# A three-helix minibinder against a Treponema HTH cro/C1-type protein

The binder covered a mixed surface on its target, an HTH cro/C1-type domain-containing protein from Treponema. One part centred on a phenylalanine with polar neighbours, the other on a helical stretch of leucines bordered by charged side chains. All structures and outcomes here were predicted by computer, and binding was never measured.

Target sequence: MGSTFRQNLKDELSFQGMTVKELSAKTGIPKPTLDCYLSSRETMPPASAAVRIAQALKVSVEFLVTGGETRKTETLLNELKYKSVKDILADLLKLDENTLTYIRPMIHAAVEAQEGRAVAEKKSPTYGPDSDK

Starting binder: SLTIEEVISRFLNISKLLEELKEKAKDEELKKEIEEIAEIFRDIFNYYFKNFDKMSKEEQKEVIEIFEDIFYDMRIFIKFFRRAVEKEEEEAQ

Predicted starting complex, target first:
């Protein structure tokens, strides 16, 4: 079942850590009116109020009405992991093939150490088993 | 576009939401998934904001835009983890 305006507004307030009182101040909409939009009766705001709410939260009206796109969490996890190492990837792309050949076993050893088998190398990247994950 | 203060505030709030969800979760694999997302999120924030004040205004704008995209993804993770925790609570009742 698709999400409702009430649920999407609740989720966004929670996500931003914003109280209804703060939203009231930002939108100029009285708190009791906002409480009606958040109530179990799911009173739909008029378009003008929905626009003011969306502007205050810096989201689209469409997002508040529909809840946004559904995407697979596995794909999002991979994208997030990529962003976390983007600088390292950029640096790796600057290296020549000889340097990469030297570095590859160090990376594999670090992965193995993290997964419960520590293979620490002092001077060169020699270690025990291969780097399969 | 978000201000830097808004980015920091959202980072802290989202990190708190993830910790609360991890504490509520009963399944050890679910706890590990939540912690994995939280750790990656924290690592990205620390990387970009370690030197934020030394960046040009254009670089700072780019970092803010990166976090706007990340916050979009984090909404989806929070919704996913909430549903998973709620399902555990329903099955326990």
């Amino acid at each position: 079942m698709g999400s409702t305006f009430r649920q999407n507004l609740k989720d966004e307030l929670s996500f931003q850590g914003m109280t209804v009182k703060e939203l009231s101040a930002k939108t100029g909409i009285p708190k009791p009116t906002l409480d009606c939009y958040l109530s179990s009766r799911e009173t739909m705001p008029p378009a003008s109020a929905a626009v003011r709410i969306a502007q205050a939260l810096k989201v689209s009206v469409e997002f508040l009405v529909t809840g946004g796109e559904t995407r697979k969490t596995e794909t999002l996890l991979n994208e997030l992991k990529y962003k976390s190492v983007k600088d390292i990837l950029a640096d790796l792309l600057k290296l020549d093939e000889n340097t990469l050949t030297y570095i590859r076993p160090m990376i594999h050893a670090a992965v193995e150490a993290q997964e419960g088998r520590a293979v620490a190398e002092k001077k060169s990247p020699t270690y025990g088993p291969d780097s399969d994950k | 576009s978000l201000t830097i203060e808004e980015v920091i505030s959202r980072f802290l709030n989202i990190s708190k939401l993830l910790e609360e969800l991890k504490e509520k979760a009963k399944d050890e694999e679910l706890k590990k998934e939540i912690e994995e997302i939280a750790e990656i999120f924290r690592d990205i924030f620390n990387y970009y904001f370690k030197n934020f004040d030394k960046m040009s205004k254009e670089e700072q704008k780019e970092v803010i835009e990166i976090f706007e995209d990340i916050f979009y993804d984090m909404r989806i993770f929070i919704k996913f983890f909430r549903r998973a925790v709620e399902k555990e609570e329903e099955e326990a009742q």

A script chose the replacements, which were all in the binder. Each mutant was built on and compared with the baseline, the best design up to that point.

## Isoleucine 37 to glutamate, aspartate 73 to glutamate, phenylalanine 77 to valine

Binder Ile37 lay against target Leu77 and Leu80, Asp73 formed salt bridges with target Arg71 and Lys83, and Phe77 covered target Thr73, Leu76 and Leu77. The mutant ranked lower. The binder shifted, Glu37 met target Tyr82, and Glu73 and Val77 only grazed the surface. Losing both leucine packing and charge pairs probably hurt.

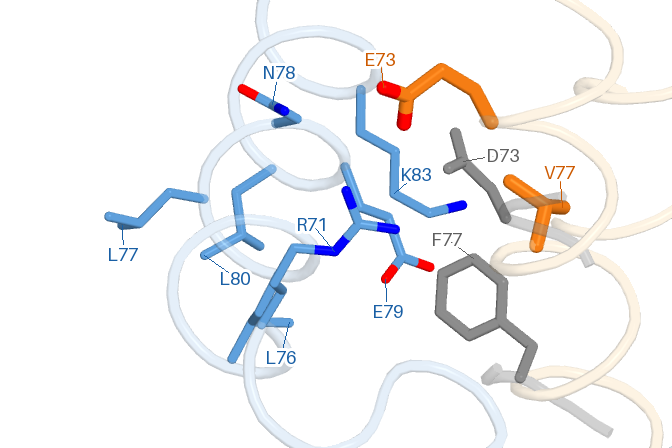
Aspartate 73 to glutamate and phenylalanine 77 to valine near target Arg71, Leu76 and Lys83, with old side chains gray, new ones orange and target residues blue. Throughout, dashed lines are the polar contacts of just the one model drawn; the text counts only contacts that most of the models share.

## Isoleucine 40 to methionine, phenylalanine 71 to valine, lysine 79 to glutamine

Binder Ile40 touched target Leu80 and Lys81, Phe71 touched target Phe15, and Lys79 touched target Asp11. This combination was predicted to bind worse. Met40 additionally reached target Leu77 and Val71 kept Phe15, but Gln79 left Asp11. Thinner cover over Phe15 or the missing positive charge may have outweighed the gain.

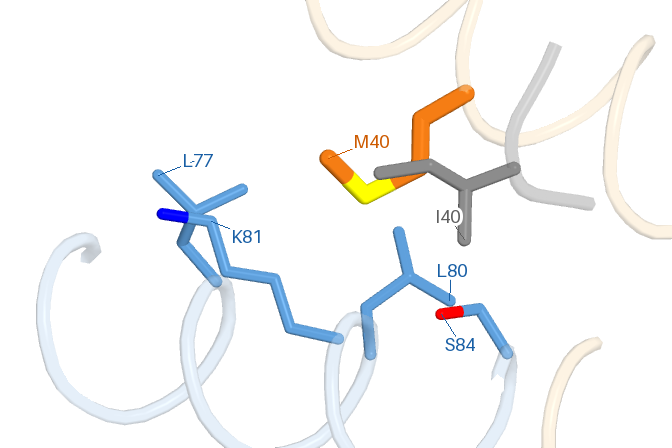
Isoleucine 40 to methionine beside target Leu77, Leu80 and Lys81.

## Glutamate 6 to serine, tyrosine 48 to alanine, phenylalanine 77 to leucine

On helix 1, binder Glu6 paired with target Lys58. Tyr48 brushed target Lys83 and Lys86, and Phe77 sat on the target leucines. The result was a far poorer predicted binder that could not be reliably placed. Removing a salt bridge and shrinking two aromatics may have left too little grip.

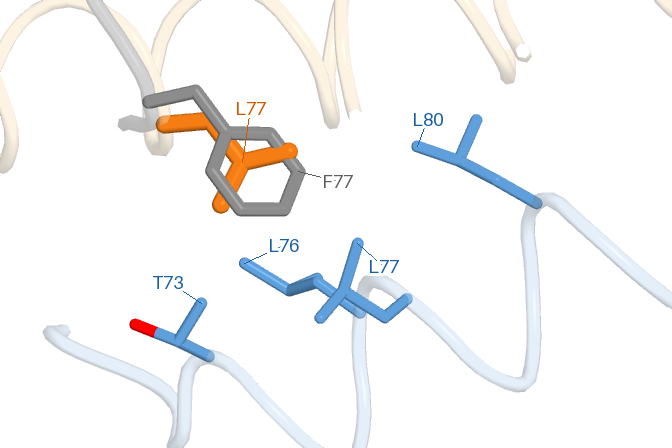
Phenylalanine 77 to leucine near target Thr73, Leu76 and Leu77.

## Tyrosine 48 to arginine, aspartate 69 to glutamate, isoleucine 76 to arginine

Binder Tyr48 and Asp69 only skimmed target Lys83, while Ile76 rested on target Leu76. The mutant ranked higher and became the baseline.

In a shifted pose, Arg48 formed a salt bridge with target Glu79. Glu69 paired with target Arg71 and hydrogen-bonded to Thr75, and Arg76 bonded to the backbone of target Thr73. Binder Ile40 and Ile44 now packed against target Leu76. The longer polar side chains seemed to suit the edge of the leucine patch, though none was tested alone.

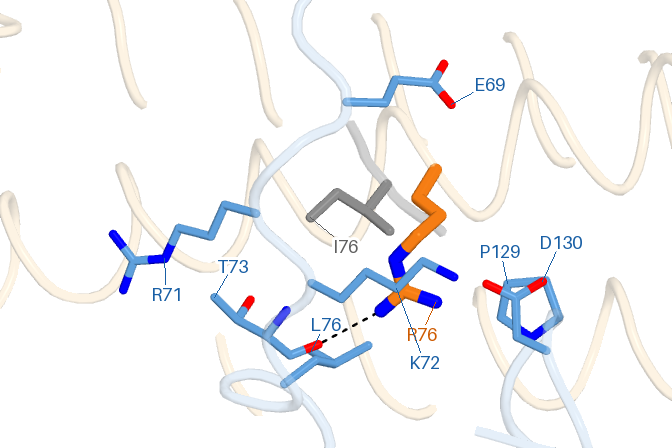
Isoleucine 76 to arginine near target Arg71, Thr73, Leu76 and Asp130.

## Phenylalanine 80 to lysine

Binder Phe80, on helix 3, had no lasting target contact in the new pose. Lysine was predicted to bind better and was carried forward. It made no lasting contact either. Binder Asp73 gained packing on target Glu74, while Glu69 lost its salt bridge. The contacts did not explain the improvement, though lysine generally suits exposed positions.

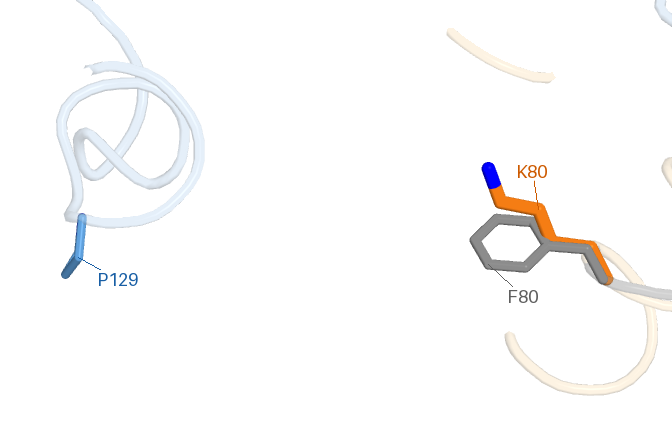
Phenylalanine 80 to lysine near target Pro129.

## Asparagine 13 to leucine, methionine 74 to aspartate

Binder Asn13 hydrogen-bonded to the backbone of target Ser14 and Phe15, and Met74 lay against the Phe15 ring. The pair ranked far lower, with no dependable pose. Leucine's side chain cannot form those bonds, and aspartate would put a charge against a hydrophobic ring. Either could have been responsible.

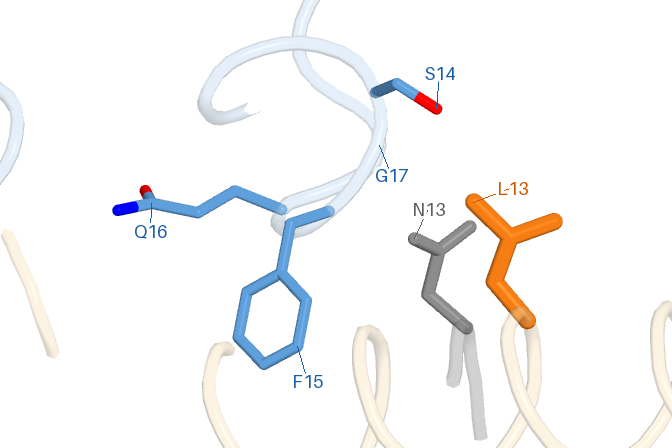
Asparagine 13 to leucine, laid onto the baseline pose beside target Ser14, Phe15 and Gln16.

## Isoleucine 37 to leucine, aspartate 73 to lysine

Binder Ile37 by now only grazed target Leu76. Asp73 hydrogen-bonded to target Thr73 and the backbone of Thr75 and Leu76. Predicted binding was far worse, and the placement was uncertain. The charge reversal was the likelier cause, since lysine cannot accept hydrogen bonds as aspartate does.

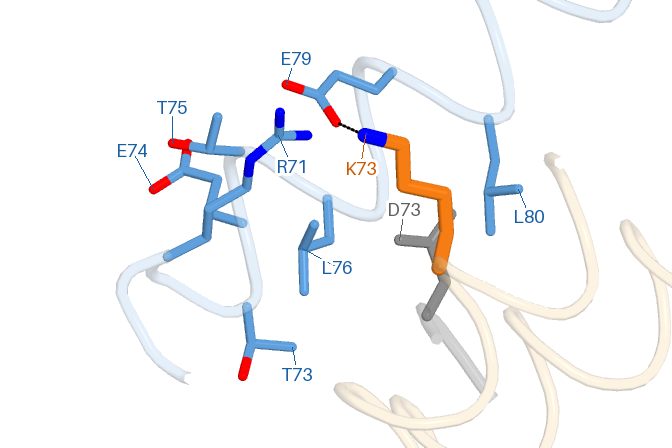
Aspartate 73 to lysine near target Thr73, Thr75 and Leu76.

## Glutamate 29 to asparagine

Binder Glu29, on helix 2, had no persistent target contact. The mutant ranked about level, and the baseline stayed. Asn29 also lay clear of the interface, which probably made its identity unimportant, although packing on target Lys83 and Lys86 slipped elsewhere.

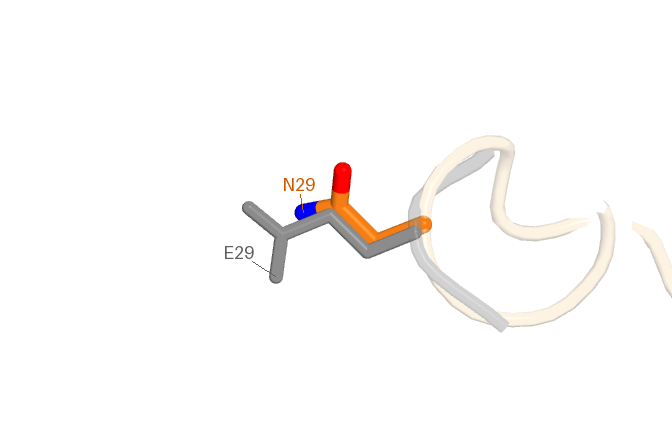
Glutamate 29 to asparagine, with no target residue close enough to draw.

## Aspartate 73 to alanine

Binder Asp73 held the target segment from Thr73 to Leu76 through hydrogen bonds and packing. This single replacement gave a far poorer predicted binder. Ala73 made no stable contact, the pose moved, and helix 2 lost packing on target Leu80, Lys83 and Lys86. The carboxylate apparently anchored the binder by capping the start of a target helix.

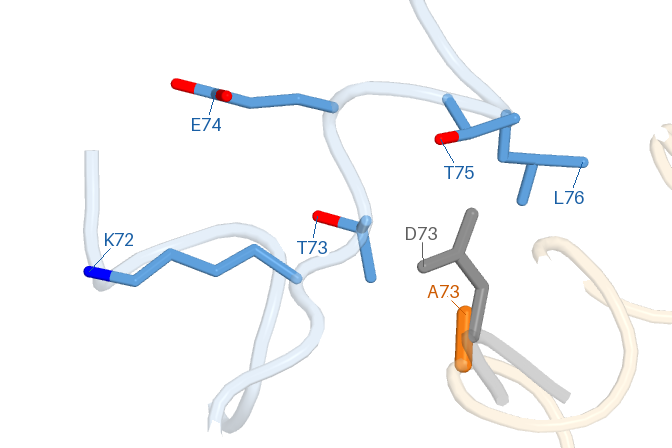
Aspartate 73 to alanine beside target Thr73, Glu74, Thr75 and Leu76.

## Arginine 75 to phenylalanine, arginine 76 to histidine

Binder Arg75 paired with target Glu12 and lay against Phe15 and Phe63. Arg76 bonded to the backbone of target Arg71 and Thr73. The mutant ranked far below the baseline. In an altered pose, Phe75 scarcely reached Phe15 and His76 leaned on Phe63. The loss of both arginines' polar contacts was the likely cost.

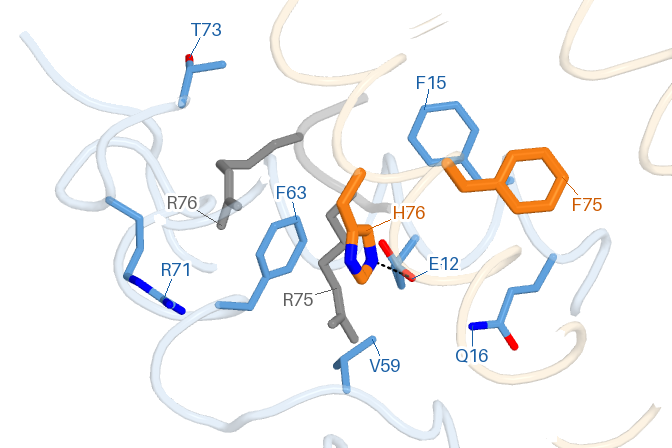
Arginine 75 to phenylalanine and arginine 76 to histidine near target Glu12, Phe15, Phe63 and Thr73.

## Leucine 17 to isoleucine, arginine 75 to tyrosine, phenylalanine 77 to glutamate

Binder Leu17 brushed target Ser14 and Phe15, Arg75 spanned target Glu12 and both phenylalanines, and Phe77 just reached target Leu76. Together the replacements were predicted to bind far worse. The binder docked differently, with Ile17 out of contact, Tyr75 on Phe15 and Glu77 against Leu76. Losing the Glu12 salt bridge and setting a charge against leucine may both have contributed.

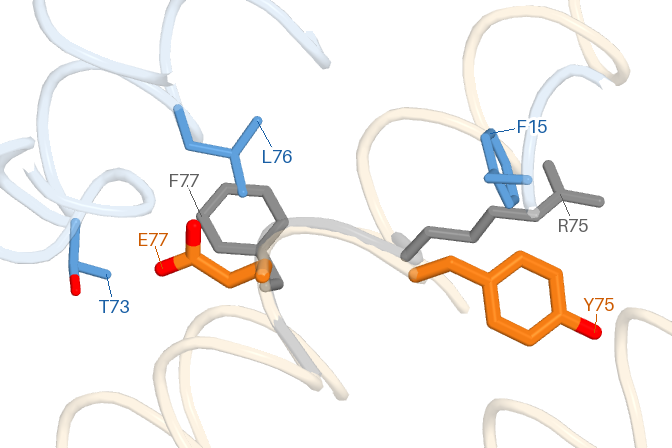
Arginine 75 to tyrosine and phenylalanine 77 to glutamate near target Phe15, Thr73 and Leu76, with the old binder laid onto the new pose.

## Arginine 75 to isoleucine

Binder Arg75 combined a salt bridge to target Glu12 with packing on Phe15 and Phe63. The isoleucine mutant ranked far lower. It still touched both rings, but the salt bridge vanished and the pose shifted, pulling binder Ile40 off target Leu76 and Leu80. Hydrophobic contact alone seemed insufficient, as the phenylalanine and tyrosine mutants had also suggested.

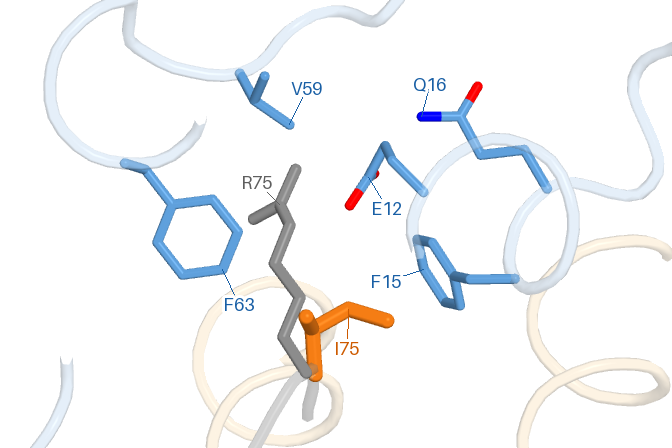
Arginine 75 to isoleucine beside target Glu12, Phe15 and Phe63.

## Isoleucine 14 to valine, phenylalanine 77 to tyrosine

Binder Ile14 packed against target Phe15, while Phe77 made only glancing contact with target Leu76. This mutant was a better predicted binder and became the baseline. Val14 kept Phe15, Tyr77 reached target Gly128 and Pro129, and binder Asp43 gained a salt bridge with target Lys83. Aromatic rings pack well on proline, so tyrosine may have helped, but its effect was not separated from valine's.

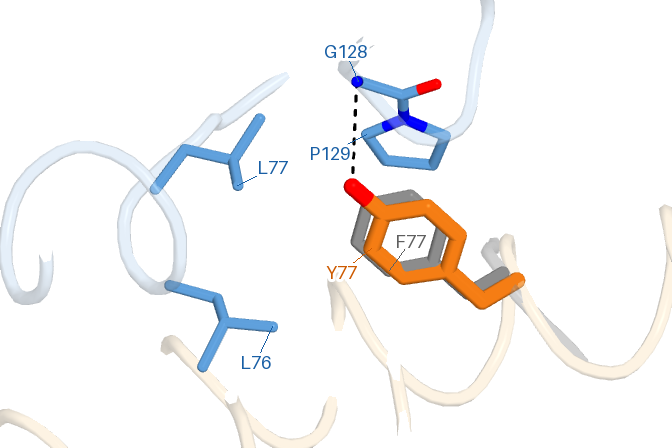
Phenylalanine 77 to tyrosine near target Leu76, Gly128 and Pro129.

## Aspartate 43 to glutamate

Binder Asp43, on helix 2, lay against target Lys83 and formed a salt bridge with it. Predicted binding was essentially unchanged, and aspartate was retained. Glu43 made the same contacts, presumably because the flexible lysine accommodated either length.

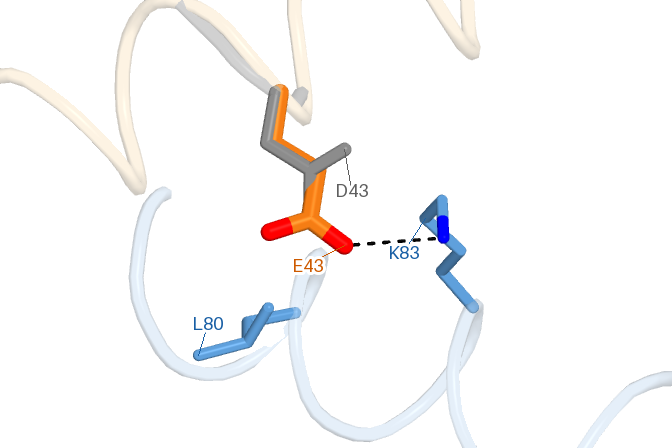
Aspartate 43 to glutamate beside target Leu80 and Lys83.

## Arginine 10 to glutamine, arginine 48 to phenylalanine, aspartate 73 to alanine

Binder Arg10 bonded to target Gln16 and the Leu57 backbone, Arg48 paired with target Glu79, and Asp73 held the target segment around Thr75. The mutant ranked far lower. The binder moved, Gln10 only brushed target Phe15 and Gln16, and Phe48 and Ala73 had no lasting contacts. Ala73 had been very costly alone, so the arginines' share remained unclear.

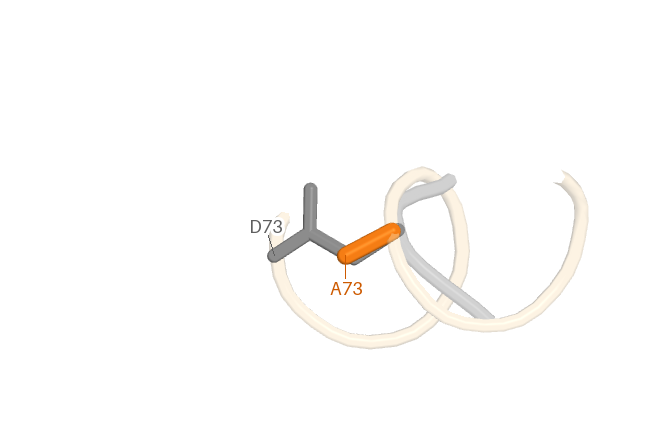
Aspartate 73 to alanine, with the old binder laid onto the new pose and no target residue close enough to draw.

## Valine 14 to tyrosine, tyrosine 47 to methionine, tyrosine 72 to isoleucine

Binder Val14 touched target Phe15, Tyr47 lay across target Tyr82, Lys83 and Lys86, and Tyr72 rested on target Phe63. The mutant was predicted to bind far worse and had no trustworthy pose. Crowding at Phe15 or the loss of two aromatic contacts could have explained this.

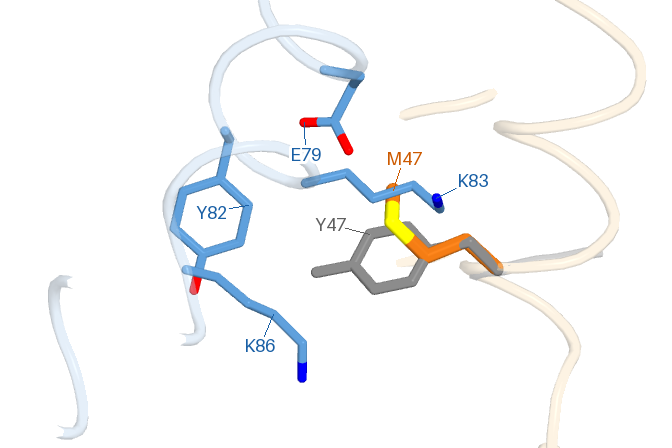
Tyrosine 47 to methionine, laid onto the baseline pose near target Tyr82, Lys83 and Lys86.

## The final design and what the target wanted

The best design carried Val14, Arg48, Glu69, Arg76, Tyr77 and Lys80. It ranked far higher than the start, with a confidently predicted interface.

Final binder: SLTIEEVISRFLNVSKLLEELKEKAKDEELKKEIEEIAEIFRDIFNYRFKNFDKMSKEEQKEVIEIFEEIFYDMRRYIKKFRRAVEKEEEEAQ

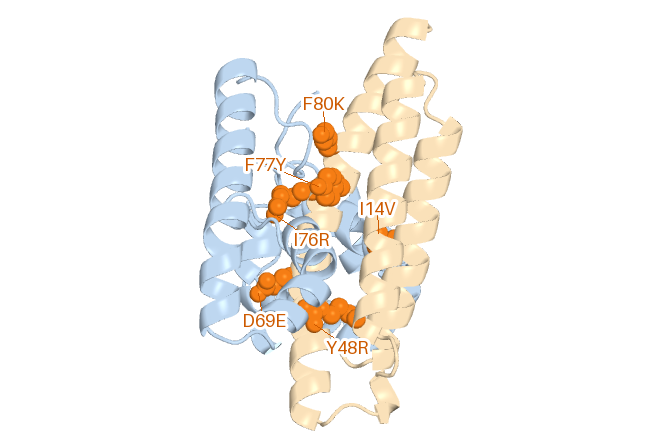
The final complex, with the target pale blue, the binder pale orange and the side chains that differ from the start as orange spheres.

The predictions most clearly favored two binder anchors, each tested by a single replacement: aspartate at 73 to hydrogen-bond with the target segment from Thr73 to Leu76, and arginine at 75 to pair with target Glu12 while lying on Phe15 and Phe63.

On less direct evidence, they favored hydrophobic binder residues at 14, 71, 74 and 78 around target Phe15, and at 40, 44 and 70 over the target leucines. Binder tyrosines at 47, 72 and 77 covered target Tyr82, Phe63 and Pro129, respectively. Around the rim, binder Glu6, Arg48 and either acid at 43 matched target Lys58, Glu79 and Lys83, while binder Arg10, Asn13, Glu69 and Arg76 supplied hydrogen bonds. At the binder's non-contacting position 80, lysine was preferred to phenylalanine.

The predictions argued against removing either anchor's polar group and, more tentatively, against adding acidic side chains over the hydrophobic patches or trading interface aromatics for smaller residues.